# Design review: a minibinder against a Bradyrhizobium head-tail connector protein

The binder covered a surface made of an exposed strand, an adjoining hydrophobic patch on helices, and loops bearing polar and charged side chains. The target was a head-tail connector protein from an unclassified Bradyrhizobium, and the binder was 94 residues long. All structures and outcomes here were computed, not measured.

Target sequence: MIRHCHHHRHDEPTSDLYLIVAPDEVISLADMKKHLRVDAEDDNELIEAYTTAITQHLDGRDGYLRRSIGEQTWELRLSWFPGGGSVPLPLPPLIEVVSVAYTDAAGSEQTFDGANYSVTGLGTNNGRVVLGYGKTWPAIGTGPEPVKIRFRAGYIDGGVSPSAPNVPGPILSAIKLMVGALYENRESVVVGVTAIELPWAVQALLGPYRVYD

Starting binder: SPLKPRLVLYVLPPNATEEQREEFKEEVQAALDKQLEILEELRKEREDDDDDEEEEEEIEEVEAEIIQARPILMRDLEEAEGDEPILVIVPVLN

Modelled complex:
Amino acid sequence: MIRHCHHHRHDEPTSDLYLIVAPDEVISLADMKKHLRVDAEDDNELIEAYTTAITQHLDGRDGYLRRSIGEQTWELRLSWFPGGGSVPLPLPPLIEVVSVAYTDAAGSEQTFDGANYSVTGLGTNNGRVVLGYGKTWPAIGTGPEPVKIRFRAGYIDGGVSPSAPNVPGPILSAIKLMVGALYENRESVVVGVTAIELPWAVQALLGPYRVYD
Amino acid sequence: SPLKPRLVLYVLPPNATEEQREEFKEEVQAALDKQLEILEELRKEREDDDDDEEEEEEIEEVEAEIIQARPILMRDLEEAEGDEPILVIVPVLN
Repeated sequence: MIRHCHHHRHDEPTSDLYLIVAPDEVISLADMKKHLRVDAEDDNELIEAYTTAITQHLDGRDGYLRRSIGEQTWELRLSWFPGGGSVPLPLPPLIEVVSVAYTDAAGSEQTFDGANYSVTGLGTNNGRVVLGYGKTWPAIGTGPEPVKIRFRAGYIDGGVSPSAPNVPGPILSAIKLMVGALYENRESVVVGVTAIELPWAVQALLGPYRVYD
Repeated sequence: SPLKPRLVLYVLPPNATEEQREEFKEEVQAALDKQLEILEELRKEREDDDDDEEEEEEIEEVEAEIIQARPILMRDLEEAEGDEPILVIVPVLN
């Protein structure tokens, strides 16, 4: 159809991401207070709000890092299966693929059986669903978003393997520094619009973990 | 070498007035626009010098960050409950 051909190649499907399970907490109030060296309880709610706001700003689809930090579940919905026999998954690191589903030509929801594919790149920036040798993607219907891949992503608390890594120390340190900047400036921050220059270390700590695209 | 912007965190307080919300929106958008202007100037200088692929990639990375920040700002302003702060990280080049 001419409308979908805006001189654009149809090499890649359209895609959207839908949150299924919200991310786990990655820094407790007690640990943040230890970093801030705050013993009193008067600011507990404020510190918790800053920790949540900073963490959410970094984490997930709309996050600064384009990465899953806390363990979370997303659904990637595509207009079709990409050519080349594999589907890259965003928001690394990949923990597992929960399901691959599709709407068939008759309009019915179907599961693409796990025997037809493998999952590669667990714990890395390059998680993928890979079509098995000699297998083909199923025929799909013409409705919106007929391909749905549900996956878990993020870091595993206490993780020690390359396929299930722990939250990187630099990310935790950056969150702590950013919350520290908010807390140091809290009198201005609670009153009005504020711009805070972050410690230089924040960029250095976060840079290696940013995902582009 | 490389483009290494510093990061500035813009904060809208919880329970902000509509005037404060508009001020925040205008300040962040102006900051983002200024950085895009700086990047465009850098591109023009480097076109004349036959810059390598690595330097253009760095410009594109900062540009993508700025472009991504704008729709996130609008979504946060539309969806956030008033009792939470809103944050935007802006990369600042000099």

In the starting model, the binder's first strand paired with the target's strand through backbone hydrogen bonds from binder L7, L9 and V11 to target L198, I196 and T194. The second strand laid L87 and L89's predecessor, I89, around target H57. The first helix covered target V193, while the second reached target D62, Y64 and R210.

## Round 1: L7→F + E79→N

With L7→F + E79→N, the binder was predicted to hold the target less firmly than the starting design. The larger ring at position 7 kept the strand pairing and reached target Y64, but binder Q68 and I72 lost their packing against target R66 and D62. Position 79, in the second helix, made no stable contact either way. Neither substitution was kept.

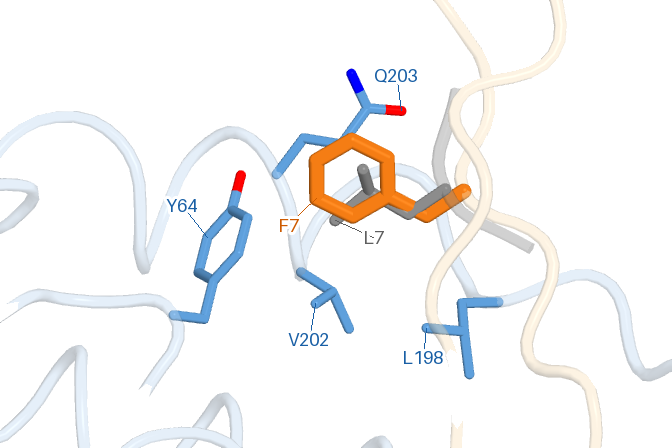
L7→F beside target Y64, L198 and Q203, with the old side chain gray, the new one orange and target residues blue. Each close-up shows one of several predicted models, with close polar atoms joined by dashes; only those that persist from model to model count as bonds in the text.

## Round 2: L7→I + E65→R

L7→I + E65→R was predicted to be strongly detrimental to binding relative to the starting design, and no reliable bound arrangement emerged. Binder E65 had formed a salt bridge with target R210, so arginine there plausibly replaced attraction with repulsion. The branched isoleucine in the first strand may also have contributed.

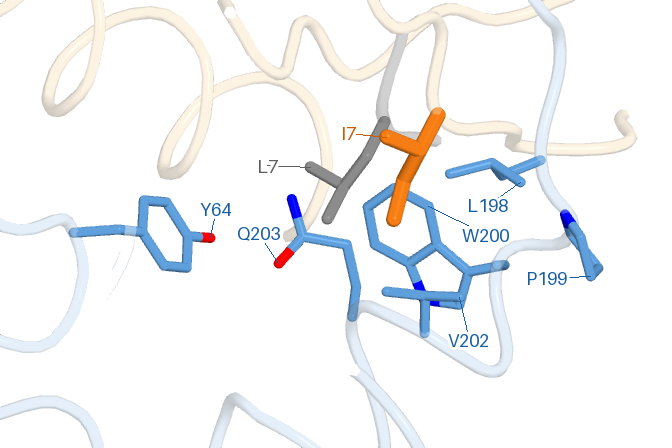
L7→I among target Y64, L198, W200 and Q203.

## Round 3: E60→D + P71→E

The E60→D + P71→E variant gained predicted affinity and became the current lead. Neither second-helix position touched the target consistently, before or after. Nearby, binder Q68 traded packing against target R66 for hydrogen bonds to the backbone of target G63 and Y64, and binder I72 shifted from target D62 to H57. Removing a proline may have let the helix settle better, although the substitutions were not tested separately.

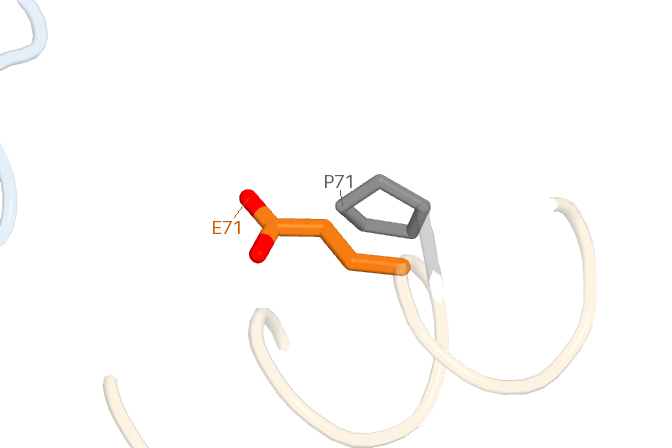
P71→E, with no target residue near enough to be drawn.

## Round 4: P5→A + L7→I + E61→M

Introducing P5→A + L7→I + E61→M lowered predicted affinity relative to the current lead. The backbone of binder loop residue A5 hydrogen-bonded to target Q203, and I7 added contact with target V202. In the second helix, however, M61 only grazed target Y212, and E65 lost its hold on target Y64. Those losses may have outweighed the new contacts.

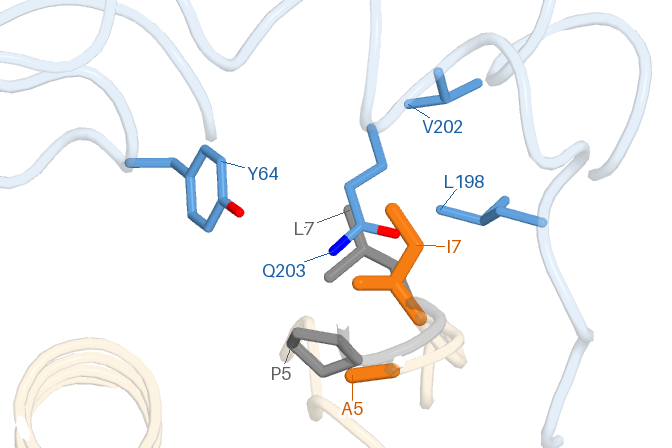
L7→I and P5→A near target Y64, L198, V202 and Q203.

## Round 5: Y10→F + L12→F + Q68→V

The strand and helix substitutions Y10→F + L12→F + Q68→V greatly weakened modelled binding. Binder F10 still lay against target A195, and F12 made fuller contact with target V193. Valine at 68 could not reproduce glutamine's hydrogen bonds to target G63, Y64 and R210, a likely part of the cost.

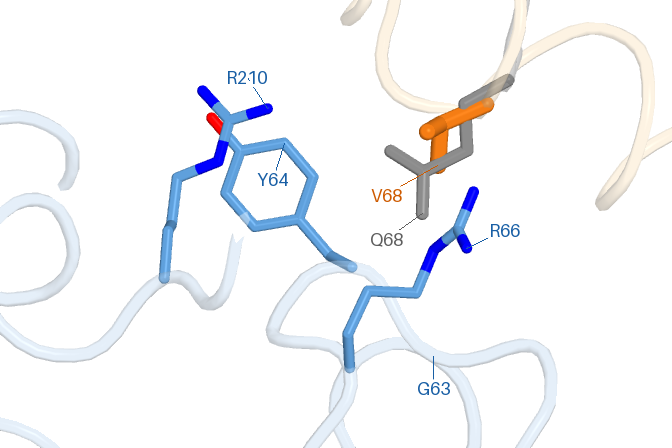
Q68→V beside target G63, Y64, R66 and R210.

## Round 6: D76→G + A80→Q

With D76→G + A80→Q, the binder was expected to hold the target about as firmly as before. These positions, in the second helix and the following loop, made no lasting target contact in either form. Binder P5 gained packing against target Q203, but the current lead stood.

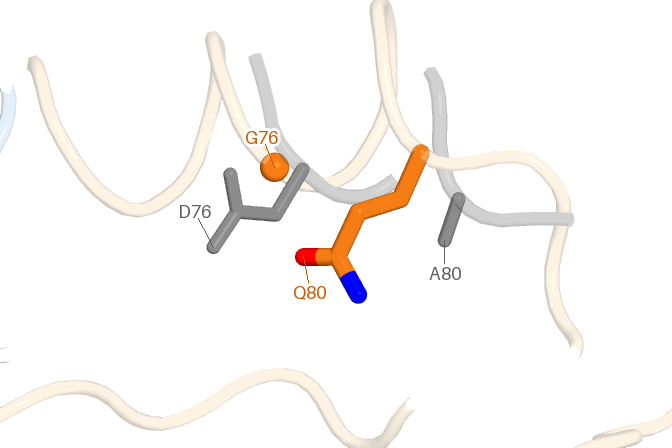
D76→G and A80→Q, with no target residue close enough to show.

## Round 7: L9→W + P13→A

L9→W + P13→A was computed to be highly detrimental relative to the current lead. Binder L9 had rested against target L182 and L198; tryptophan also reached target I54 and M178. In the loop, A13 gained a backbone hydrogen bond with target G192. Yet binder E23, E61 and E65 each lost an interaction, suggesting that the bulky ring disturbed how the binder sat.

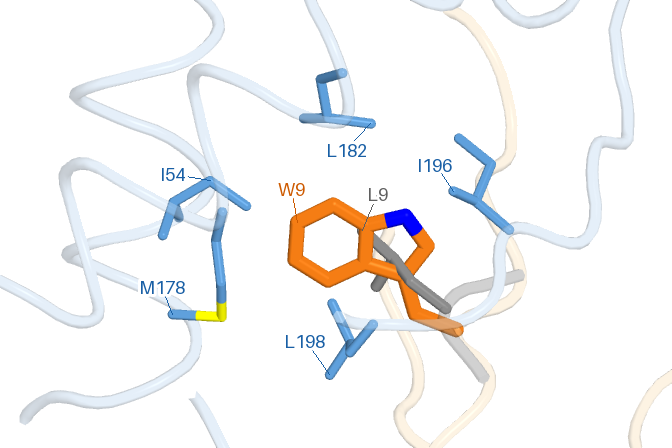
L9→W among target I54, M178, L182 and L198.

## Round 8: L9→F + L12→M

The L9→F + L12→M variant lost a great deal of predicted affinity. Phenylalanine likewise reached target I54 and M178, while binder I89 lost contact with that methionine, as though the ring had displaced it. Position 12 went from grazing target V193 to making no stable contact.

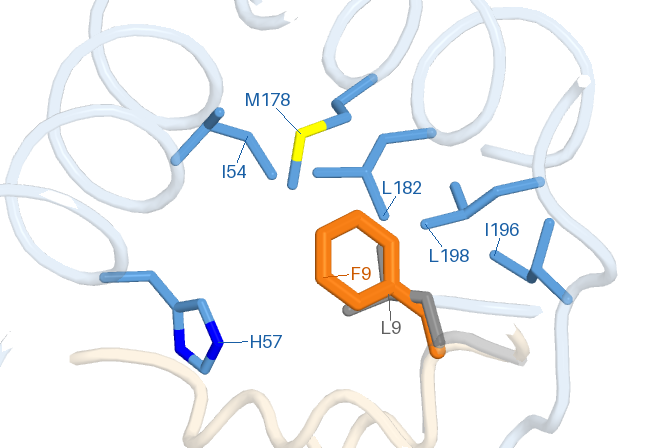
L9→F among target I54, H57, M178 and L182.

## Round 9: E65→L + D76→V + A80→N

Introducing E65→L + D76→V + A80→N left predicted affinity about the same, and the current lead was retained. Binder L65 gave up the salt bridge to target R210 and the hydrogen bond to target Y64 but still lay against both. Packing therefore appeared able to stand in for the polar interactions. Positions 76 and 80 stayed off the interface.

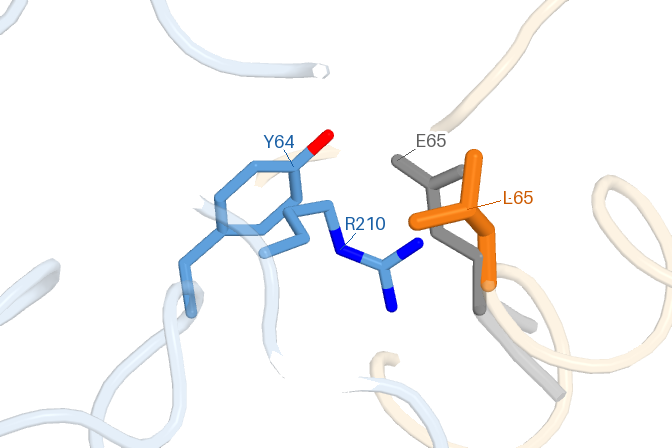
E65→L beside target Y64 and R210.

## Round 10: L7→V + F24→Y + I89→V

Spread over both strands and the first helix, L7→V + F24→Y + I89→V sharply weakened predicted binding. Binder V7 and Y24 kept their partners, but the shorter V89 touched only target H57, losing target Y64 and M178. An underfilled hydrophobic patch was a plausible cause, though both binder helices also lost contacts.

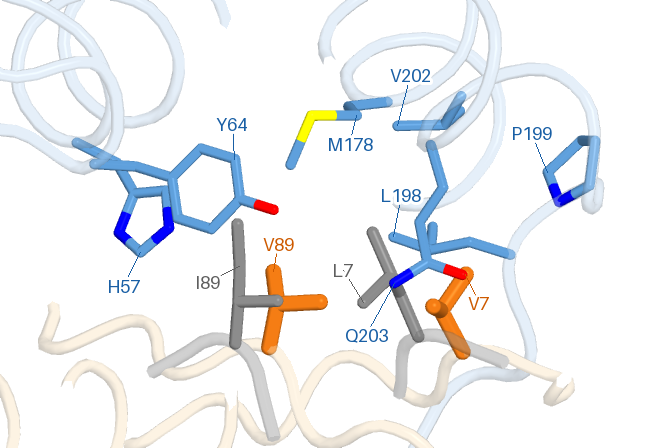
L7→V and I89→V near target H57, Y64, M178 and L198.

## Round 11: P13→Y + E84→D

With the loop substitutions P13→Y + E84→D, the modelled binder held the target less firmly. Y13 kept contact with target G192 and added target Y50, while position 84 remained off the interface. Binder E23 lost target V193. Proline's rigidity may have mattered more than the extra aromatic surface.

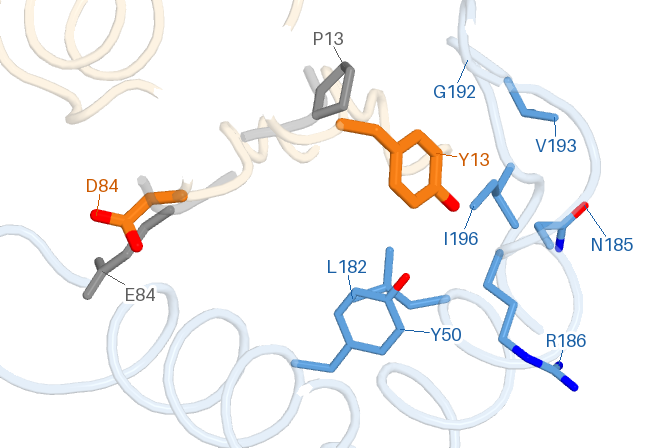
P13→Y and E84→D, shown with target residues including Y50, G192 and V193.

## Round 12: F24→D + R75→L

F24→D + R75→L was predicted to be roughly neutral for binding and was not carried forward. Binder D24 still touched target V193, which also gained contacts from binder P13 and E27 while losing E23. L75 stayed against target D62 without the salt bridge. Neither the ring at 24 nor the charge at 75 appeared essential.

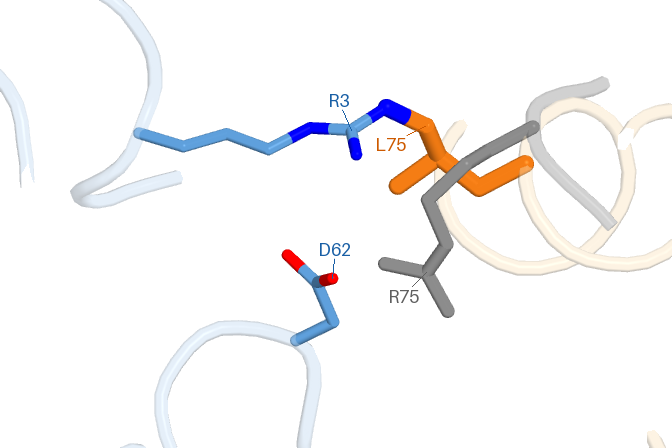
R75→L beside target R3 and D62.

## Round 13: R6→Y + L9→Y + A64→V

The R6→Y + L9→Y + A64→V variant suffered a large loss of computed affinity. Binder Y6 could not keep the salt bridge with target E197, and Y9 reached target I54 and M178 while leaving L182. In the second helix, V64 picked up target I2, but E65 and Q68 lost hydrogen bonds to target Y64. Crowding at position 9 again fitted, with the lost salt bridge a possible added cost.

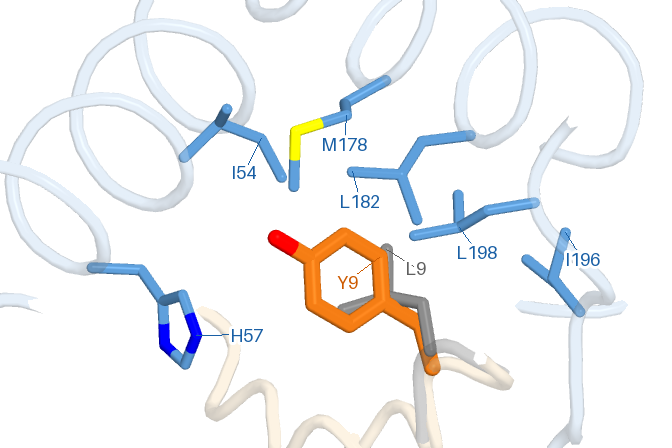
L9→Y among target I54, M178, L182 and L198.

## Round 14: P13→Q + D60→E

Introducing P13→Q + D60→E lowered the binder's expected affinity. Q13 touched target V189 instead of G192, and position 60, restored to glutamate, still made no stable contact. A looser loop could explain the decline, but so could the partial reversal of round 3.

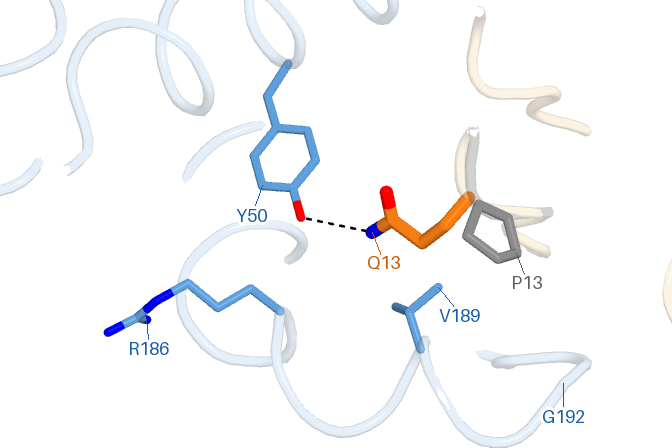
P13→Q near target Y50, R186, V189 and G192.

## Round 15: L7→F + E65→M

The hydrophobic pair L7→F + E65→M left predicted binding about as it was, and the current lead stayed. Binder F7 added target Y64 and V202, whereas M65 lost glutamate's polar interactions and only brushed target Y64 and R210. Given round 1, phenylalanine's effect seemed to depend on the surrounding sequence.

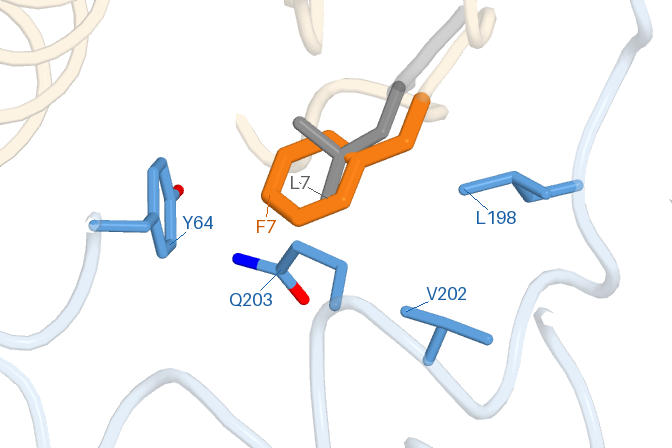
L7→F beside target Y64, L198, V202 and Q203.

## Round 16: E27→W + Q68→V

With E27→W + Q68→V, the binder was predicted to grip the target less firmly. In the first helix, W27 spread across target V193, T194 and A195. V68 lay against target R66 but again forfeited glutamine's hydrogen bonds, and binder R6 lost packing with target E197. The added hydrophobic contact apparently did not compensate.

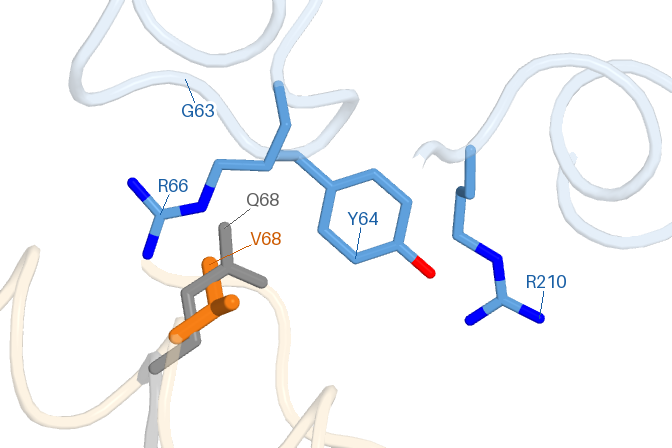
Q68→V near target G63, Y64, R66 and R210.

## Round 17: F24→L + A80→Y + I89→L

F24→L + A80→Y + I89→L was predicted to benefit binding, and all three entered the current lead. Binder L24 still covered target V193, L89 kept target H57, Y64 and M178, and Y80 made no stable contact. Elsewhere, binder L7 lost packing with target L198. The contacts did not explain the gain, and no single substitution could be credited.

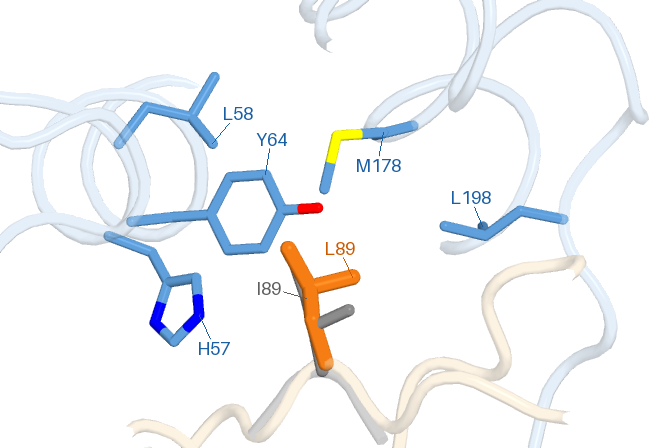
I89→L among target H57, L58, Y64 and M178.

## Round 18: K4→M + E61→N

The K4→M + E61→N variant roughly kept the current lead's predicted affinity and was not adopted. Binder loop position 4 went from brushing target W200 to lying against target A204, and N61 retained target Y212. Binder E65 gained a hydrogen bond to target Q203 but lost packing with target Y64.

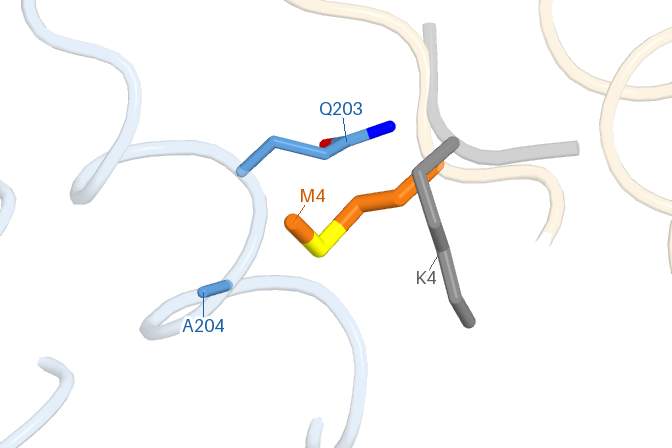
K4→M beside target Q203 and A204.

## The final design and what the target wants

The best design came from round 17 and carried F24→L + E60→D + P71→E + A80→Y + I89→L. It was predicted to bind far better than the start, with a confidently modelled interface.

Final binder: SPLKPRLVLYVLPPNATEEQREELKEEVQAALDKQLEILEELRKEREDDDDDEEEEEEIDEVEAEIIQAREILMRDLEEYEGDEPILVLVPVLN

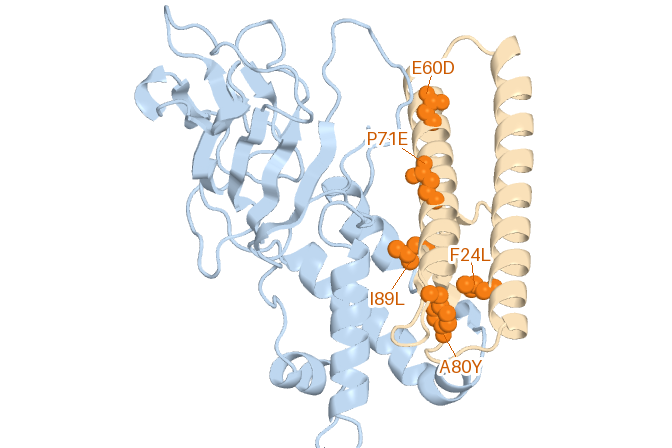
The final complex, with the target pale blue, the binder pale orange and side chains that differ from the start as orange spheres.

The predictions favored a binder strand paired to the target through positions 7, 9 and 11, with medium-sized aliphatic side chains over the hydrophobic patch: leucine at 7, 9 and 89. Around this core, they favored binder P13 beside target G192, R6 opposite target E197, and Q68 hydrogen-bonding to the backbone of target G63 and Y64, in a helix without proline at 71. Binder positions 24, 65 and 75 were more permissive, each accepting leucine.

Because substitutions always came in groups, these preferences remained inferences. The clearest things to avoid were aromatic rings at binder position 9, valine at 68 and replacement of P13. Predicted losses also accompanied isoleucine or valine at 7, the shorter valine at 89, and arginine at 65 facing target R210.